Mutations in a minibinder designed against a Bacteroidota C40 family peptidase

The target is a C40 family peptidase from Bacteroidota, possibly a single domain of the full protein.

Target sequence: MNKDKPETTVTGNTLEEKLGITSKEIKQSKLYSFIDEWYGAPYKYGGCLKSGVDCSCFTDLLYESVYDRKTARSSGDIFKECDKISNENLKEGDLVFFITNGKSISHVGIYLKNDKFVHASSSKGVIISDLKEAYYKKTFYSAGRLKHTS

Starting minibinder sequence: DEEDEEYEKEYFKRKKLAKEFRKLFRKRLGSKLTKDDLEIIDHILDDFVNTPFKSDDDDIDADDFVSFMSGLFDSDDEELFEEMKELFEKYLQ

All structures and binding outcomes described here come from a model, and none has been measured.

1. The first mutant, Y7R, is predicted to be neutral relative to the starting design, which serves as the template. Tyr7, in helix 1 of the binder, only grazes target Tyr45, and the arginine finds no lasting partner. Binder Pro52 comes to rest against Tyr45. The aromatic ring at position 7 seems to contribute little, and the mutation is not kept.

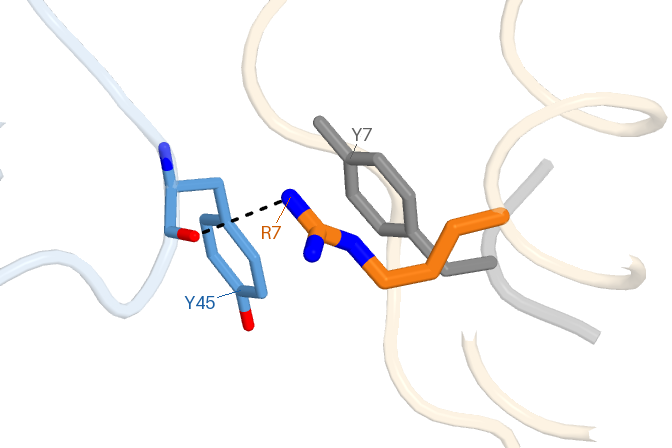
Y7R beside target Tyr45, with the old side chain in gray, the new one in orange and the target in blue. Only one of the repeated predictions is pictured each time, with dashes for its possible hydrogen bonds; a bond that most other predictions lack is treated as absent in the text.

2. With I40T, predicted affinity is essentially unchanged. Ile40, in binder helix 2, lies against target Ala134, Tyr135 and Lys138. The smaller, more polar threonine keeps Tyr135 and Lys138 but no longer reaches Ala134, while binder Lys54 picks up a contact with target Tyr45. Both side chains branch at the beta carbon, which may let threonine fill enough of the same space. The template stays as it is.

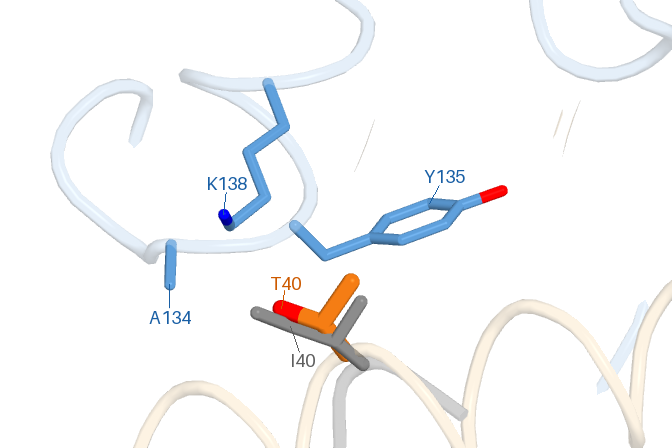
I40T with target Ala134, Tyr135 and Lys138.

3. N50H leaves the modelled interaction about as strong as before. Asn50, in binder helix 2, forms a hydrogen bond to the backbone of target Ser122, whereas histidine simply leans on that residue. The binder shifts on the target, and its Pro52 meets target Tyr45. The hydrogen bond therefore appears replaceable, perhaps because the new contacts compensate. The mutation is set aside.

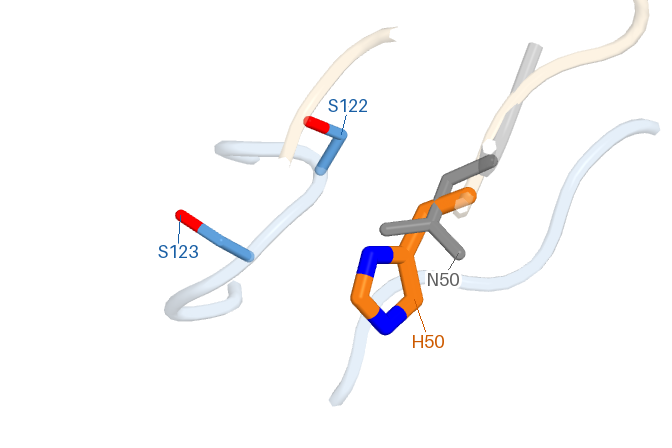
N50H with target Ser122 and Ser123.

4. The Y7Q mutant is, by the model, no more or less likely to bind than the template. Like arginine, the uncharged glutamine gives up the light touch on target Tyr45, and binder Pro52 again settles against that ring. Removing the positive charge from the replacement makes no evident difference, and Tyr7 is retained.

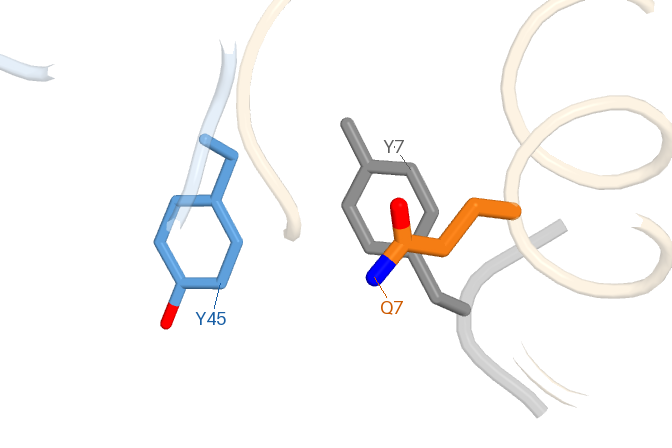
Y7Q with target Tyr45.

5. F73E has no appreciable effect on predicted affinity. Neither phenylalanine nor glutamate at this position in binder helix 3 makes a stable contact with the target. Nearby, the backbone hydrogen bond to target Lys138 passes from binder Leu72 to Gly71, and binder Pro52 and Phe53 gain contacts with target Tyr45 and Asn101, respectively. These rearrangements bring no net advantage, so the template is unchanged.

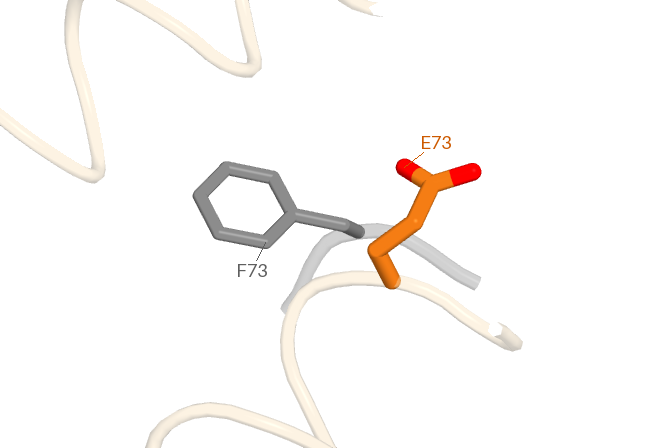
F73E, with no target residue near enough to be drawn.

6. Y7M also proves neutral in the prediction and is not adopted. Methionine is hydrophobic and flexible, yet it does not hold the binder's slight contact with target Tyr45, which once more gains binder Pro52 as a neighbour. Charged, polar and nonpolar replacements all behave alike, suggesting that position 7 is peripheral to the interface.

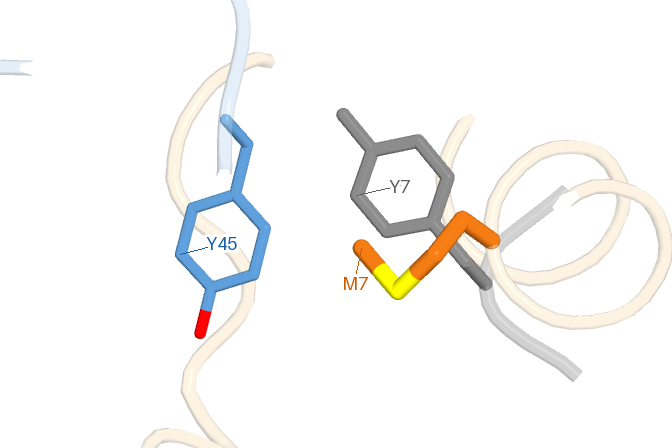
Y7M with target Tyr45.

7. For D58P, the modelled interaction gets neither stronger nor weaker. Asp58, in a binder loop, is hydrogen bonded to target Ser104. The proline side chain cannot form that bond and only brushes target Lys103, while binder Asn50 fits more closely against target Ser122. The bond to Ser104 seems dispensable, as is common for polar contacts that compete with water. The template keeps Asp58.

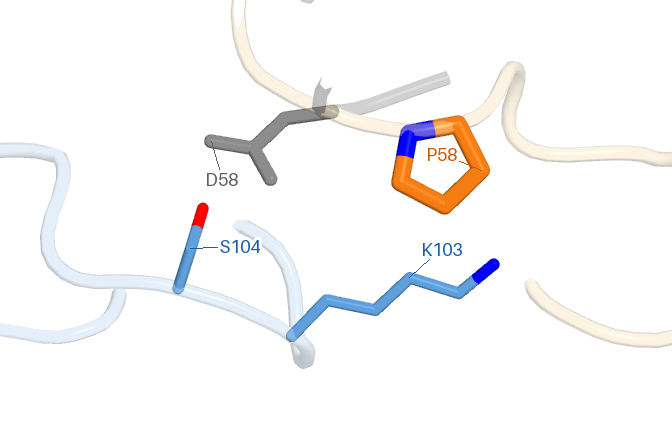
D58P with target Lys103 and Ser104.

8. G71S is predicted to be beneficial, and this mutant becomes the template. Position 71, in binder helix 3, makes only marginal contact with target Lys138 as either glycine or serine, so the contacts do not explain the gain. One possibility is that replacing a flexible glycine steadies the helix.

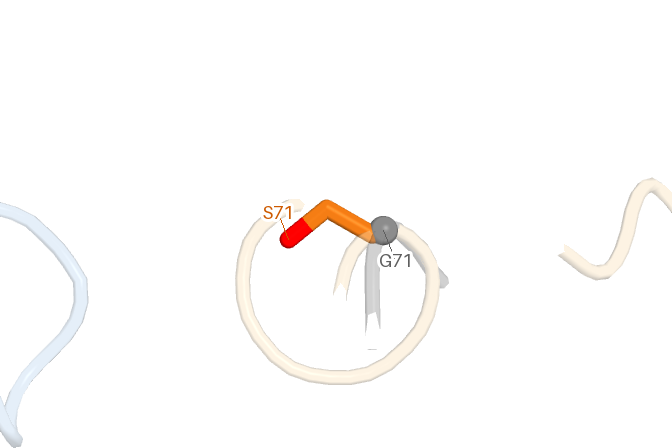
G71S, with no target residue within drawing range.

9. Predicted affinity is lower for D47L than for the Ser71 template. In that template Asp47, in binder helix 2, forms hydrogen bonds with target Thr100 and Ser122. Leucine is similar in shape but has no polar group, and it rests against target Tyr135 instead. The binder moves, losing the hydrogen bond from its Asn50 to the target Ser122 backbone, the contact of its Thr51 with target Tyr43, and the bond from its Asp59 backbone to target Lys103. A new contact between binder Asp58 and target Tyr45 does not make up for this. The spread of the losses suggests that Asp47 helps fix the position of the whole binder, and the mutation is discarded.

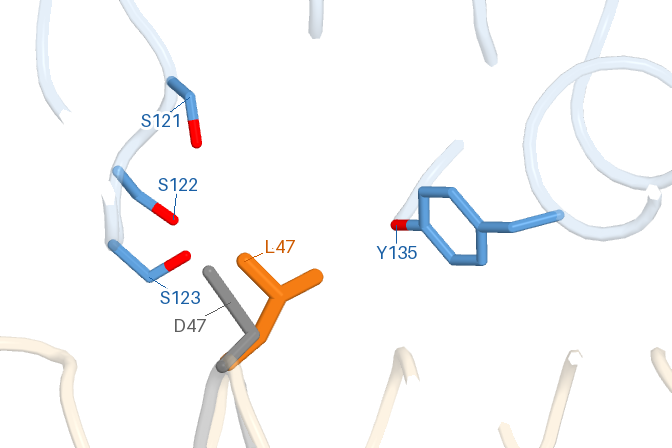
D47L with target Ser121, Ser122, Ser123 and Tyr135, the old binder being superposed on the new pose.

10. The mutation F68I makes little difference to the modelled interaction. Phe68, in binder helix 3, covers the target loop formed by Thr100, Asn101 and Gly102, and isoleucine reaches only Asn101 and Gly102. Binder Ile44 also parts from target Tyr135, and binder Asp47 loses its hydrogen bond to Thr100. The loop evidently does not need an aromatic ring, and that particular bond of Asp47 appears expendable. The template is unaltered.

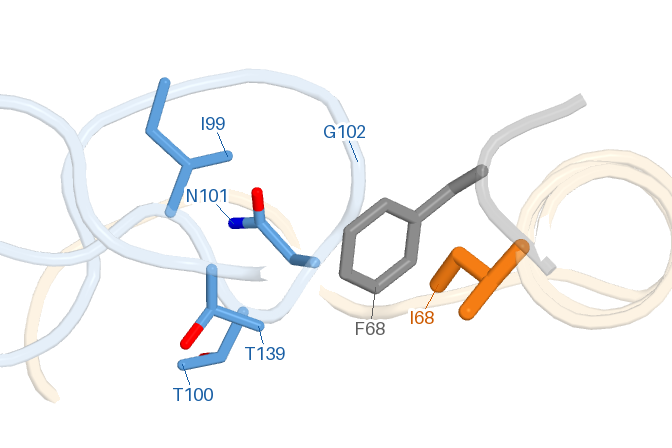
F68I with target Ile99, Thr100, Asn101, Gly102 and Thr139.

11. I44L is expected to bind about as well as the template and is not carried forward. Ile44, in binder helix 2, sits against target Tyr135, whereas its isomer leucine only skims Tyr135 and Thr100. Binder Asp47 gives up its hydrogen bond to Thr100 and instead contacts and bonds with Tyr135. This exchange may offset the looser fit at position 44.

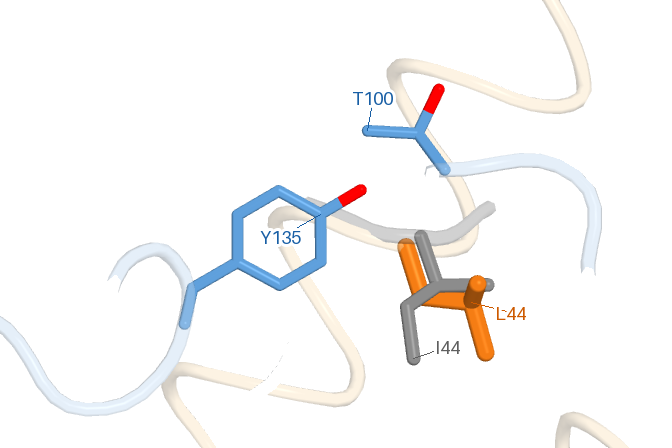
I44L with target Thr100 and Tyr135.

12. With F73L the modelled interaction gets stronger, and the mutation joins G71S in the template. Leucine, like the phenylalanine it replaces, has no persistent contact with the target, but the adjacent binder residue Asp74 now forms a salt bridge with target Lys138. The effect is probably indirect: a smaller side chain that remains hydrophobic may let this part of helix 3 settle so that Asp74 reaches the lysine. Glutamate at position 73, tested on the starting design, produces no such bridge.

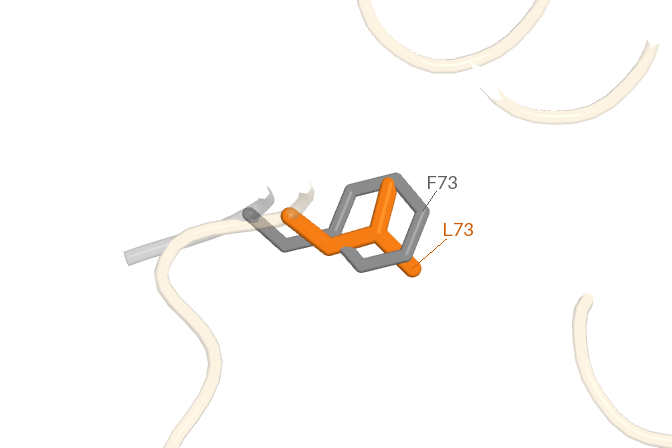
F73L, with no target residue lying close enough to show.

13. On the Ser71/Leu73 template, H43E is predicted to be neutral. His43, in binder helix 2, lies against target Tyr135 and Tyr136. Glutamate keeps the Tyr135 contact, loses Tyr136, and adds a hydrogen bond to target Ser123 and a salt bridge with target Lys124. The new polar interactions may do no more than repay the lost ring contact and the cost of stripping water from a charged group. His43 stays.

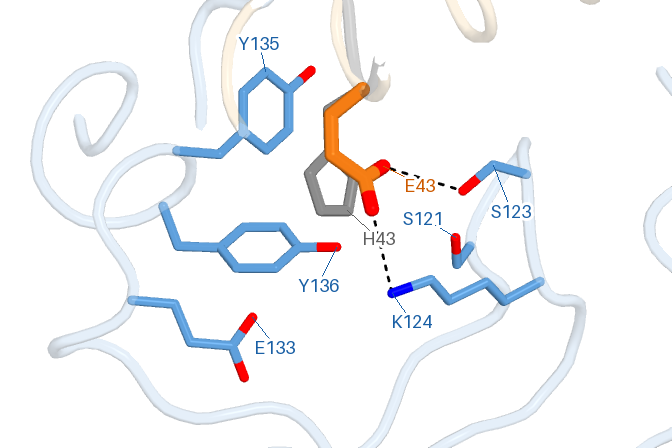
H43E with target Ser121, Ser123, Lys124, Glu133, Tyr135 and Tyr136.

14. The F68N mutant is more likely to bind, by the model, and replaces the template. Where binder Phe68 offers only nonpolar contact to target Thr100, Asn101 and Gly102, asparagine forms hydrogen bonds to the backbone of Thr100 and Gly102 while staying close against Asn101 and Gly102. Binder Ile44 loses touch with target Tyr135, as it does in F68I. Since isoleucine gives no predicted gain on an earlier template, the benefit probably comes from the amide pairing with the loop's exposed backbone, and not simply from a smaller side chain.

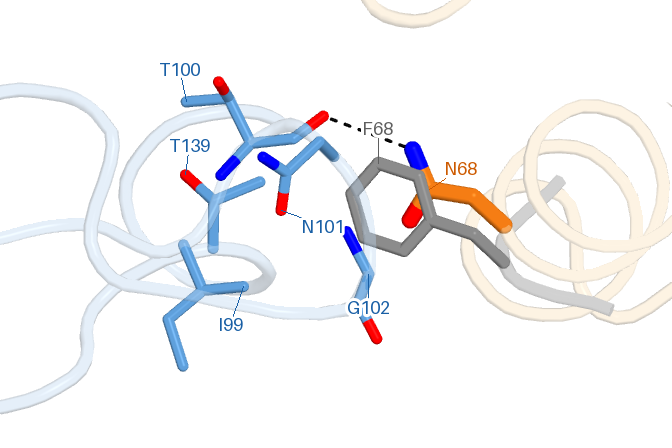
F68N with target Ile99, Thr100, Asn101, Gly102 and Thr139.

15. Introduced into the template that now carries Asn68, H43E is predicted to be deleterious. Binder Glu43 behaves as in mutant 13, engaging target Ser123, Lys124 and Tyr135 and giving up Tyr136. This time, however, binder Asp46 loses its hydrogen bond to Ser123 and binder Ile60 its contact with target Asn101, although binder Ile44 returns to Tyr135. The glutamate may gain Ser123 at the expense of Asp46, turning an even trade into a loss. The effect of a mutation can thus depend on its background, and this one is rejected.

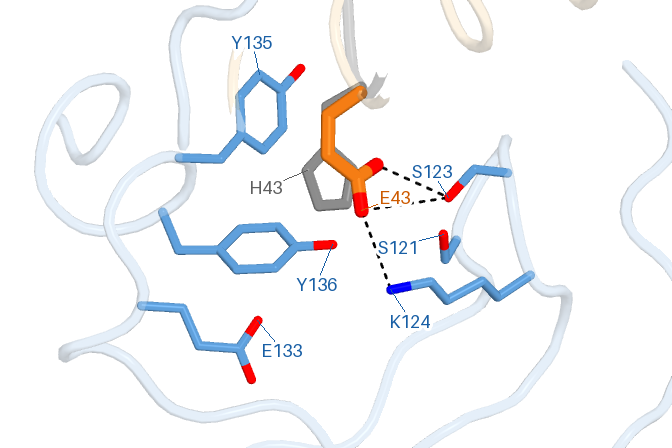
H43E in the Asn68 template, with target Ser121, Ser123, Lys124, Glu133, Tyr135 and Tyr136.

16. Predicted affinity holds level with E10Q. Position 10, in binder helix 1, has no consistent contact with the target as either glutamate or glutamine. Removing a negative charge outside the interface apparently matters little, and the mutation is not kept.

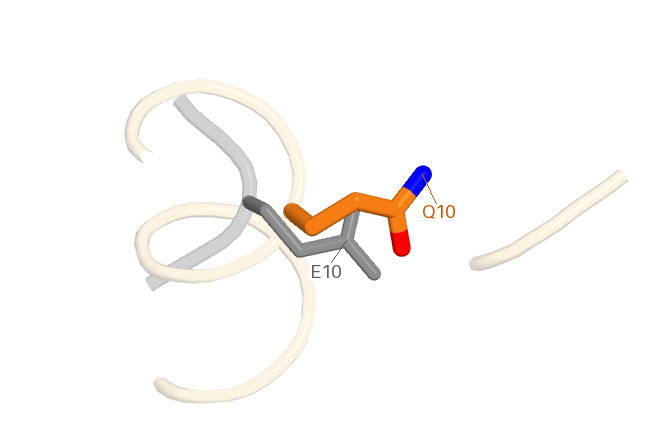
E10Q, with no target residue sufficiently near to appear.

The best design overall is mutant 14, which combines G71S, F73L and F68N, all in helix 3. It is predicted to bind far better than the starting design, and the model is confident in its interface.

Final minibinder sequence: DEEDEEYEKEYFKRKKLAKEFRKLFRKRLGSKLTKDDLEIIDHILDDFVNTPFKSDDDDIDADDFVSNMSSLLDSDDEELFEEMKELFEKYLQ

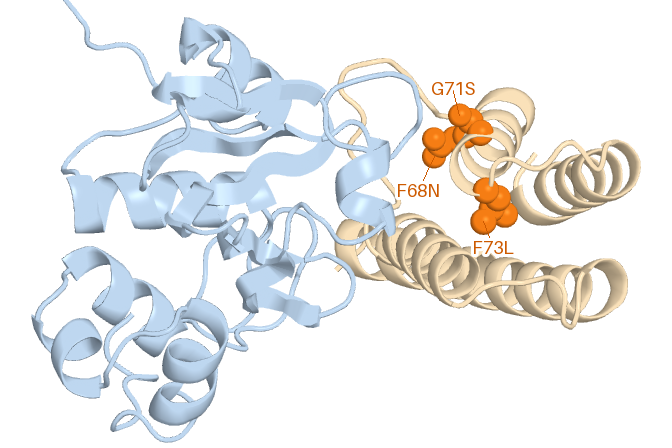
The whole final complex, with the target in pale blue, the binder in pale orange and the side chains that differ from the start as orange spheres.

Against this target, the predictions favor a binder that meets the loops with well-placed polar groups. The clearest cases are an aspartate at binder position 47, bonded to target Ser122 and Thr100, and an asparagine at position 68, paired with the backbone of target Thr100 and Gly102. Binder Asp46 and Asn50 add hydrogen bonds to target Ser123 and Ser122, though histidine is tolerated at 50. On the target helix, binder Ile40 supplies a compact branched side chain against Ala134, Tyr135 and Lys138, a role threonine can largely fill, and His43 supplies a ring against Tyr135 and Tyr136.

The final model also places binder Thr51, Phe53 and Lys54 around target Tyr45, Ile60 and the acidic Asp64 at target Lys103, and Leu72 at target Lys138 and Thr139, although none of these binder positions is tested by mutation. Serine at 71 and leucine at 73 are favored, probably for their effect on helix 3 itself. Positions 7, 10, 44 and 58 accept the replacements tried without predicted gain. The changes to avoid are a hydrophobic residue such as leucine at 47 and glutamate at 43, whose added salt bridge is at best neutral in the predictions.